Mutating a nanobody against an AMP-dependent synthetase and ligase

The target was an AMP-dependent synthetase and ligase from the Terrabacteria group.

Target sequence: MLSPSRNVSRLLTDTASRHPERTAIVFGDDRITYAALDAAANRVANLLASRGIQPGDKVALSCPNVPHFSSVYFGILKAGAAVVPLNVLLRSGEIAYHLADSDAKAYFAFEGTPELAIAQAAWEGFRATDGCTEFFLIESGGAAGAGHRSRTRRPSPSSP

Starting nanobody, numbered sequentially along its chain: QVQLQESGGGSVQAGGSLKLSCAASGRTFSIRSMGWFRQAPGQDREFVATITSDGSTRYADSVKGRFTISRDNAKNTGYLQMNSLKPEDTAVYYCAASRFYELRSEDEVDYWGQGTQVTVSS

Computed backbone of the complex, before any changes:
């Protein structure tokens, strides 16, 4: 029997396989296909595995309702982990409490804006806990299906 | 959303010193790990040093004891102090920044600088 997290993530995988070109998310003028969403979620799952996150672990997520939320959410589920959603308005002490109480092993936080310092509050909460050992920023911009940039081995001056 | 610009490269004789700077833009520099990598002609790019946002450091064995990485989060700037330079330190040096708290490998780098040339003559 697959975990509940992996059962839910298979809905995305199956739909992306059957209907890769169809739109999964509309956000403003952007459309993100099922293929793009699935690929971004796979990259998140692979990241978590590379950092030692195991099925059954909990991963916290502070992210507003933007397309990156879906990529990270499904990536956590693909890793067999449970999502611990944290309100983006929480202060650092509340974040530290919830990270400790949930026994979250990793924490994704959206970078925020000048008016709402989501990442700063998340960082402060993260550093105040012992059990949560991985912290990842979710960056705004670009196609939302690419929740993180492709990695590059090329030198930056020669990579326009 | 982060732009990185290196400065401080140049030519020195073996045994000399240089200090590289990396000026960063962006609201989240203070919570990102950063690092320095280098690439000599005909070689793969290699790790030099990394520093977490709160100051923990790690160095390649080839530079340990000679190089010191540091950062000033208030100025959005990272530094690499390079002492006792050797001809084999000749390379283009790249500043790097990551979304991760701890930068463990090149493939975790999200942003690269343009690079600055360091040349150490014997």
């Amino acid at each position: 029997m697959l975990s509940p997290s992996r059962n839910v993530s298979r809905l995305l995988t199956d739909t992306a396989s059957r209907h890769p070109e169809r739109t999964a998310i509309v956000f403003g003028d952007d459309r993100i296909t099922y293929a793009a969403l699935d690929a971004a979620a796979n990259r998140v799952a692979n990241l978590l595995a590379s950092r030692g996150i195991q099925p059954g672990d909990k991963v916290a997520l502070s992210c507003p309702n933007v397309p990156h939320f879906s990529s990270v959410y499904f990536g956590i589920l693909k890793a067999g982990a449970a999502v611990v959603p944290l309100n983006v308005l929480l202060r650092s002490g509340e974040i530290a409490y919830h990270l400790a109480d949930s026994d979250a092993k990793a924490y994704f936080a959206f970078e925020g804006t000048p008016e709402l310092a989501i990442a700063q509050a998340a960082w402060e909460g993260f550093r105040a806990t012992d059990g949560c050992t991985e912290f990842f920023l979710i960056e705004s911009g670009g196609a939302a299906g690419a929740g993180h940039r492709s990695r590059t081995r090329r030198p930056s001056p020669s990579s326009p | 959303q982060v732009q990185l610009q290196e400065s401080g490269g140049g030519s020195v004789q073996a045994g000399g010193s240089l200090k590289l700077s990396c000026a960063a833009s962006g609201r989240t520099f203070s919570i990102r790990s950063m690092g320095w990598f280098r690439q000599a002609p005909g070689q793969d790019r290699e790790f030099v040093a990394t520093i977490t946002s709160d100051g923990s450091t790690r160095y390649a064995d080839s530079v340990k004891g000679r190089f010191t990485i540091s950062r000033d989060n208030a100025k959005n700037t990272g530094y690499l102090q390079m002492n006792s330079l050797k001809p084999e330190d000749t390379a283009v040096y790249y500043c790097a920044a990551s979304r991760f708290y701890e930068l463990r490998s090149e493939d975790e780098v999200d942003y690269w600088g343009q690079g600055t040339q360091v040349t150490v003559s014997s």

All structures and binding effects described here were computed, and none was measured.

The first candidate carried p.Asp54Asn/p.Tyr111Leu. In the starting nanobody, Asp54 in CDR2 rested against the target's Trp123, while Tyr111 in CDR3 touched and hydrogen-bonded to the target's Glu139. As a result of the pair, predicted affinity decreased. No reliable pose emerged, so neither mutation could be singled out. The starting design remained the parent, meaning the best design so far and the base for the next candidate.

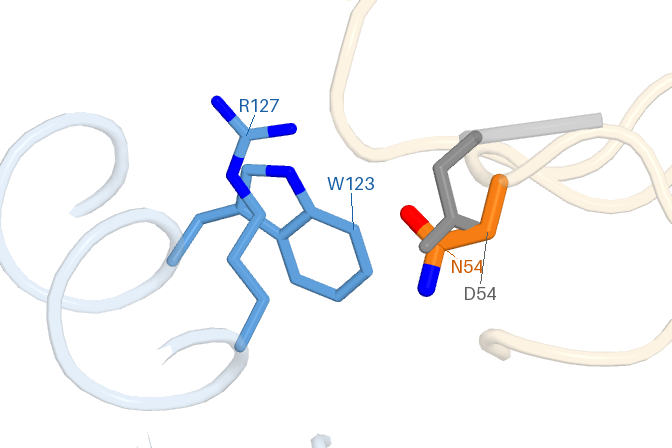
The p.Asp54Asn site with target Trp123 and Arg127, showing the old side chain in gray, the new one in orange and target residues in blue. Only one of the repeated predictions is pictured each time, with dashes for its possible hydrogen bonds; a bond that most other predictions lack is treated as absent in the text.

The mutation p.Phe100Arg replaced a CDR3 ring that lay against the target's Leu47 and Phe136. Compared with the parent, computed binding was worse. The variant could not be placed with confidence, but a charged side chain was probably a poor match for those hydrophobic neighbors.

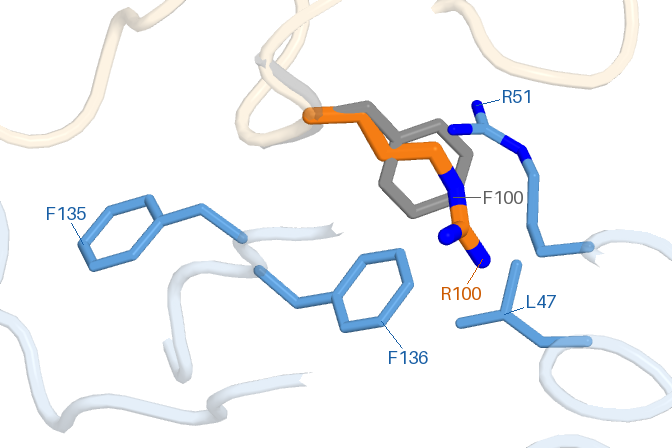
The p.Phe100Arg variant laid onto the parent's pose, with target Leu47, Arg51, Phe135 and Phe136.

In CDR1, p.Ile31Leu altered a residue in contact with the target's Ala119, Trp123 and Leu137. The prediction was a worse binder, with no dependable pose. Leucine matches isoleucine in size and hydrophobicity but branches farther from the backbone, so shape may have mattered here.

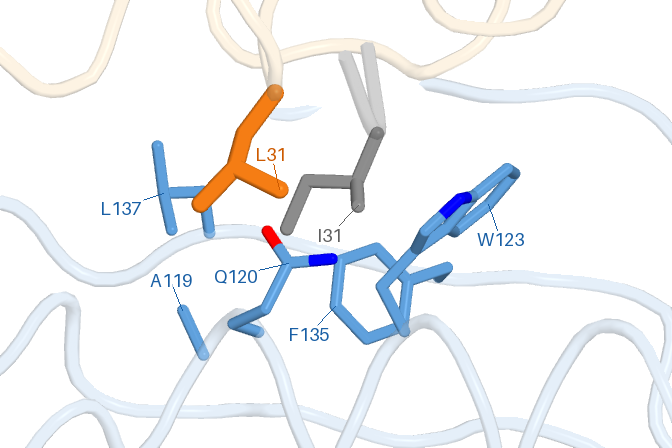
The p.Ile31Leu site with target Ala119, Gln120, Trp123, Phe135 and Leu137.

Next, p.Tyr101Gly removed a CDR3 side chain nestled against the target's Trp123, Phe126 and Phe135. Tyr101 also shared a backbone hydrogen bond with that Phe135. The modelled effect was unfavorable for binding, and the pose was uncertain. Glycine presumably gave up the aromatic packing and loosened the loop.

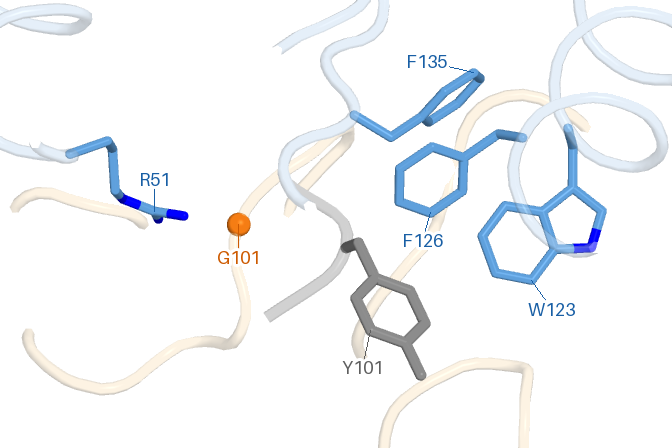
The p.Tyr101Gly variant laid onto the parent's pose, with target Arg51, Trp123, Phe126 and Phe135.

With p.Glu102Gln, an amide replaced a CDR3 acid whose backbone hydrogen-bonded to the target's Arg51. The variant was predicted to bind far more strongly than the parent, and it became the new parent. Gln102 kept the backbone bond. Elsewhere, binder Thr28 gained a hydrogen bond to target Glu111, binder Arg99 traded contact with target His148 for Glu139, and binder Arg27 lost its backbone bond to target Gln120. Shedding a negative charge may have suited a site containing several glutamates, although the unchanged local contact did not explain so large a gain.

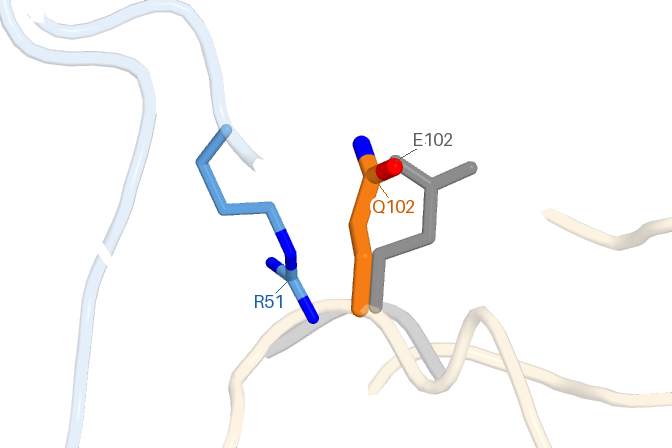
The p.Glu102Gln site with target Arg51.

The CDR1 mutation p.Arg27His changed a residue that leaned on the target's Thr113 and Pro114 and hydrogen-bonded to the backbone of its Gly112. Predicted affinity held, and the parent was kept. In a shifted pose, His27 lacked the Gly112 bond but touched target Glu111, Thr113 and Pro114 and bonded through its backbone to target Gln120. Binder Arg99 also came near the like-charged target Arg149. The gains and losses may have cancelled.

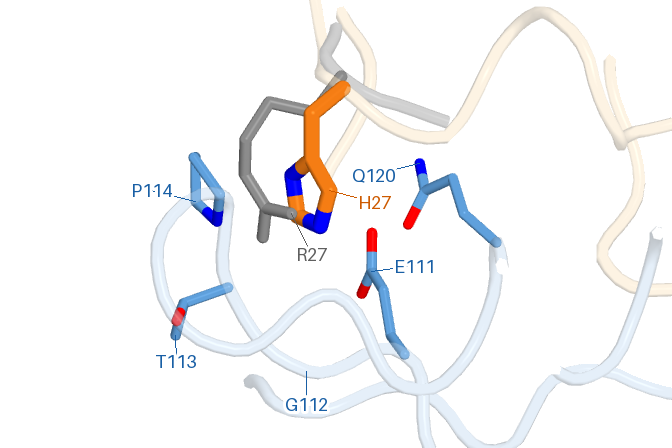
The p.Arg27His site with target Glu111, Gly112, Thr113, Pro114 and Gln120.

The candidate p.Tyr111Phe removed the hydroxyl from the tyrosine that touched and hydrogen-bonded to target Glu139. Against the parent, it came out worse in the calculation. The ring still met Glu139, but the hydrogen bond was gone, the pose moved, and binder Thr28 lost its bond to target Glu111. The hydroxyl probably helped hold the nanobody in position.

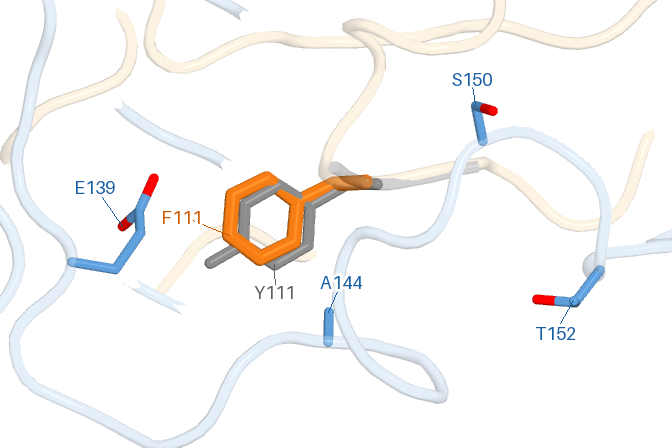
The p.Tyr111Phe site with target Glu139, Ala144, Ser150 and Thr152.

In CDR3, p.Glu108Trp replaced an acid that formed a salt bridge with the target's Arg51. The prediction was a far worse binder, and no trustworthy pose was found. Tryptophan could not supply the charge pairing, and its bulk may have added to the cost.

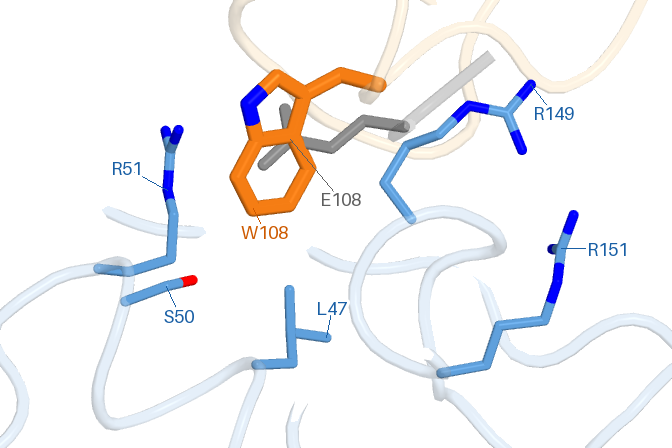
The p.Glu108Trp site with target Leu47, Ser50, Arg51, Arg149 and Arg151.

The mutation p.Arg99Ser shortened a CDR3 residue that lay against target Leu137 and Glu139 and made a backbone-to-backbone hydrogen bond with Leu137. Its computed effect was favorable for binding, and it was carried forward with Gln102. Ser99 kept both interactions with Leu137 and no longer touched Glu139, while binder Phe100 reached target His148. The backbone bond needed no long side chain, and a smaller one perhaps eased crowding.

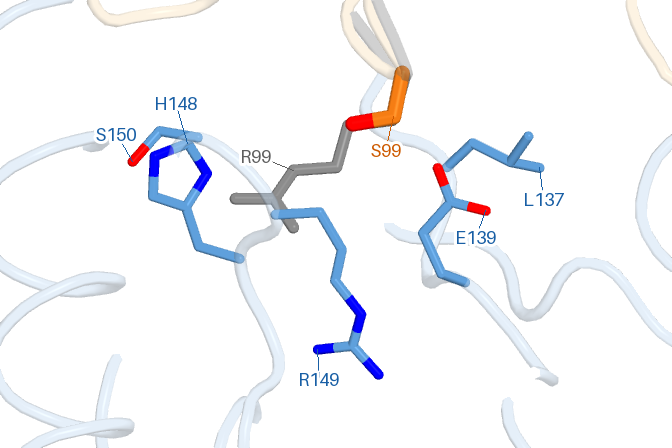
The p.Arg99Ser site with target Leu137, Glu139, His148, Arg149 and Ser150.

On this new parent, p.Arg27His was tried again, with the arginine still contacting target Gly112, Thr113 and Pro114. In the model, the variant seemed to bind about as strongly as the parent, and it was not retained. This time His27 preserved those contacts, including the Gly112 hydrogen bond, and added target Glu111, while binder Phe100 lost target His148. Either side chain apparently suited this target loop.

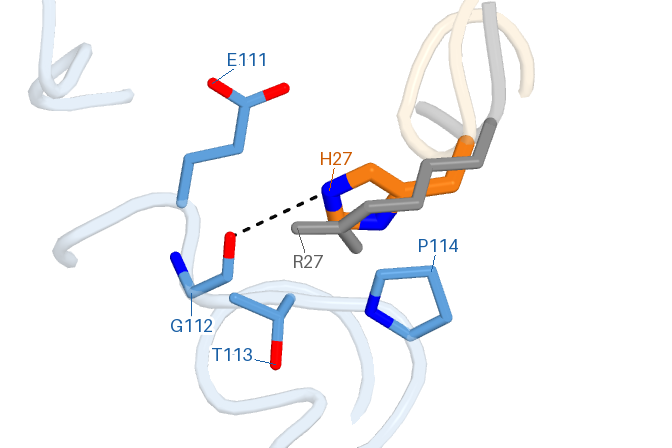
The p.Arg27His site with target Glu111, Gly112, Thr113 and Pro114.

Nearby in CDR1, p.Ser30Gly trimmed a residue that only grazed the target's Gln120. Expected affinity held steady, and the parent stayed. Gly30 made no consistent target contact, and a new salt bridge between binder Glu106 and target Arg154 brought no evident net benefit. The serine probably contributed little.

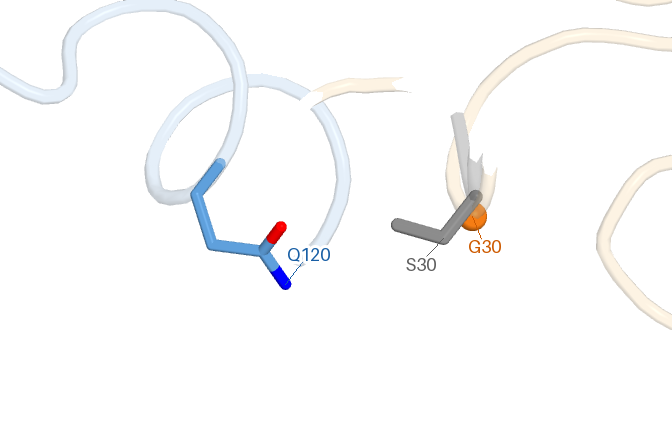
The p.Ser30Gly site with target Gln120.

The candidate p.Glu108Gln neutralized the salt-bridge partner of target Arg51 while keeping roughly its size. Relative to the parent, predicted binding was far worse, with no well-defined pose. Since both a bulky replacement and a similarly shaped one fared badly, the negative charge was probably what this position needed.

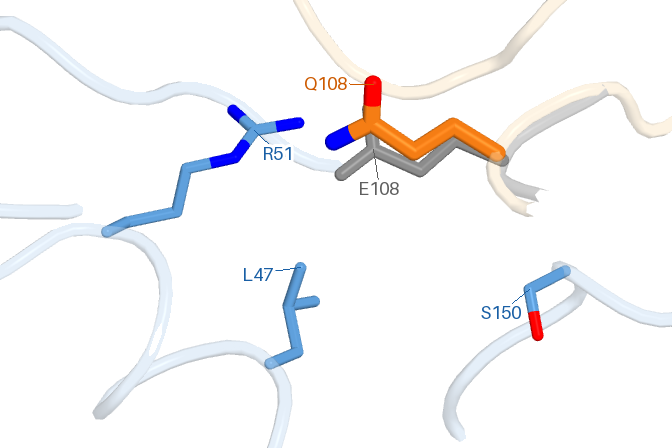
The p.Glu108Gln variant laid onto the parent's pose, with target Leu47, Arg51 and Ser150.

With p.Tyr101Trp, a larger ring replaced the one seated against target Trp123, Phe126 and Phe135. The calculation gave a far worse binder. Trp101 still touched these residues but lost the backbone hydrogen bond to Phe135. Binder Thr28 and Arg32 lost their polar links to target Glu111, and binder Asp54 left target Trp123. New contacts elsewhere, such as binder Ile31 with target Gln120, did not compensate. The larger ring may have pushed the backbones apart.

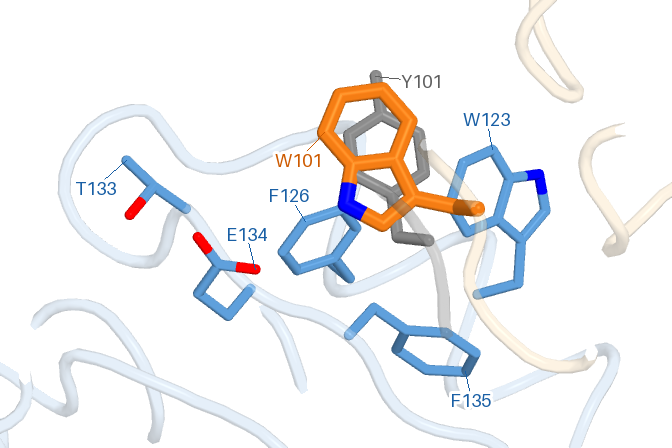
The p.Tyr101Trp site with target Trp123, Phe126, Thr133, Glu134 and Phe135.

The CDR3 mutation p.Asp110Gln replaced an acid that touched target Arg149 and sat close to the like-charged target Glu139. The modelled effect was strongly unfavorable for binding, and the complex could not be reliably posed. Removing the apparent repulsion was thus not enough. Aspartate may have offered an attraction to Arg149 for which glutamine supplied no substitute.

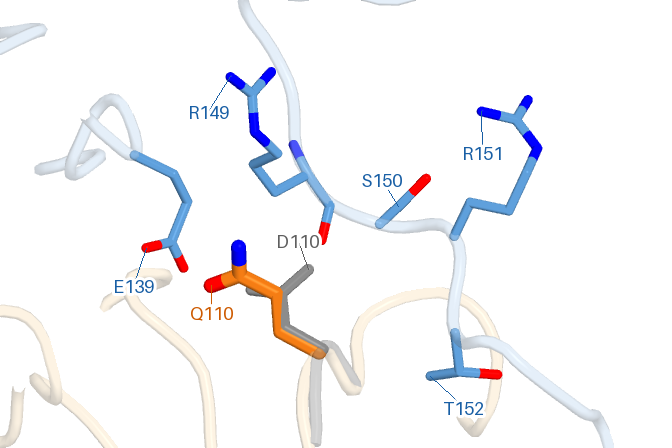
The p.Asp110Gln variant laid onto the parent's pose, with target Glu139, Arg149, Ser150, Arg151 and Thr152.

The candidate p.Arg27His/p.Asp110Phe changed both the arginine against target Gly112, Thr113 and Pro114 and the aspartate beside target Glu139 and Arg149. It was predicted to bind more strongly than the parent, and both mutations were carried forward. His27 touched target Glu111, Thr113 and Pro114, with a backbone bond to target Gln120. Phe110 spread across target Glu139, Gly147, His148 and Arg149, and binder Ser99 gained a hydrogen bond to Glu139. Because p.Arg27His alone had been neutral on the same parent, Phe110 was the likelier source of the gain, though it was never tested alone. Its flat ring plausibly provided packing that glutamine could not.

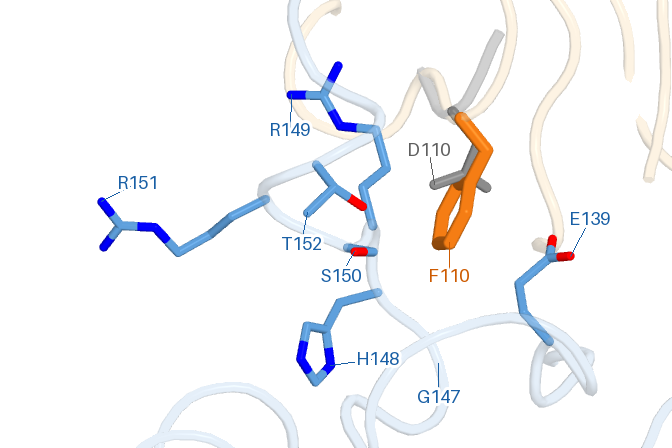
The p.Asp110Phe site with target Glu139, Gly147, His148, Arg149 and nearby residues.

The mutation p.Ser99Arg restored arginine where serine touched target Leu137, paired with its backbone and hydrogen-bonded to target Glu139. As a result, predicted affinity decreased sharply, and serine was kept. Arg99 maintained the Leu137 interactions and pressed against target Glu139 and Gly147, but lacked the Glu139 hydrogen bond. Binder Asp54 and Tyr101 lost their packing against target Trp123 and Phe135, respectively. This again suggested that arginine was too bulky here, despite the opposite charge nearby.

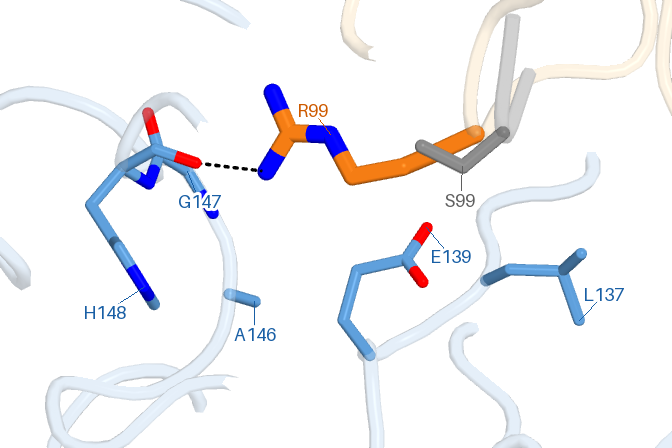
The p.Ser99Arg site with target Leu137, Glu139, Ala146, Gly147 and His148.

The best design overall carried p.Arg27His/p.Arg99Ser/p.Glu102Gln/p.Asp110Phe. It had a confidently modelled interface and was predicted to bind far better than the starting nanobody.

Final sequence: QVQLQESGGGSVQAGGSLKLSCAASGHTFSIRSMGWFRQAPGQDREFVATITSDGSTRYADSVKGRFTISRDNAKNTGYLQMNSLKPEDTAVYYCAASSFYQLRSEDEVFYWGQGTQVTVSS

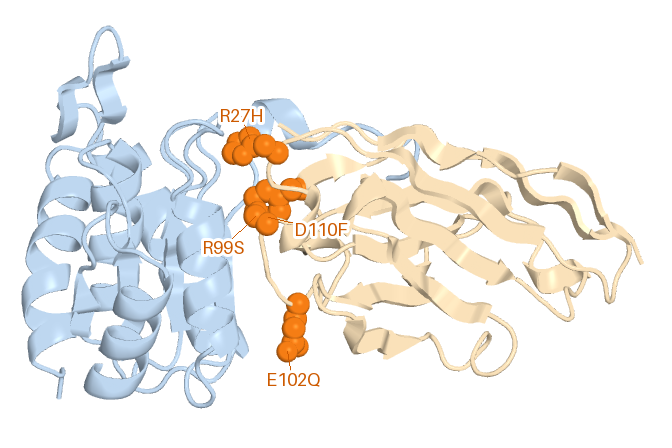
The whole final complex, with the target in pale blue, the binder in pale orange and the side chains that differ from the start as orange spheres.

The predictions favored an interface carried mainly by CDR3. On the target's hydrophobic surface, they preferred binder Phe100 against Leu47 and Phe136, binder Tyr101 against Trp123, Phe126 and Phe135, and Ile31 from CDR1 against Ala119, Trp123 and Leu137. Binder positions 99 and 101 paired with the backbone of a target strand, and a small polar serine suited 99. The predictions also favored an acid at 108 for target Arg51, a tyrosine hydroxyl at 111 for target Glu139, neutral glutamine at 102 and, most likely, an aromatic ring at 110. Binder positions 27 and 30 tolerated the mutations tried. The changes to avoid, by these predictions, were arginine at 99 or 100, leucine at 31, glycine or tryptophan at 101, glutamine at 110, and loss of the charge at 108 or the hydroxyl at 111.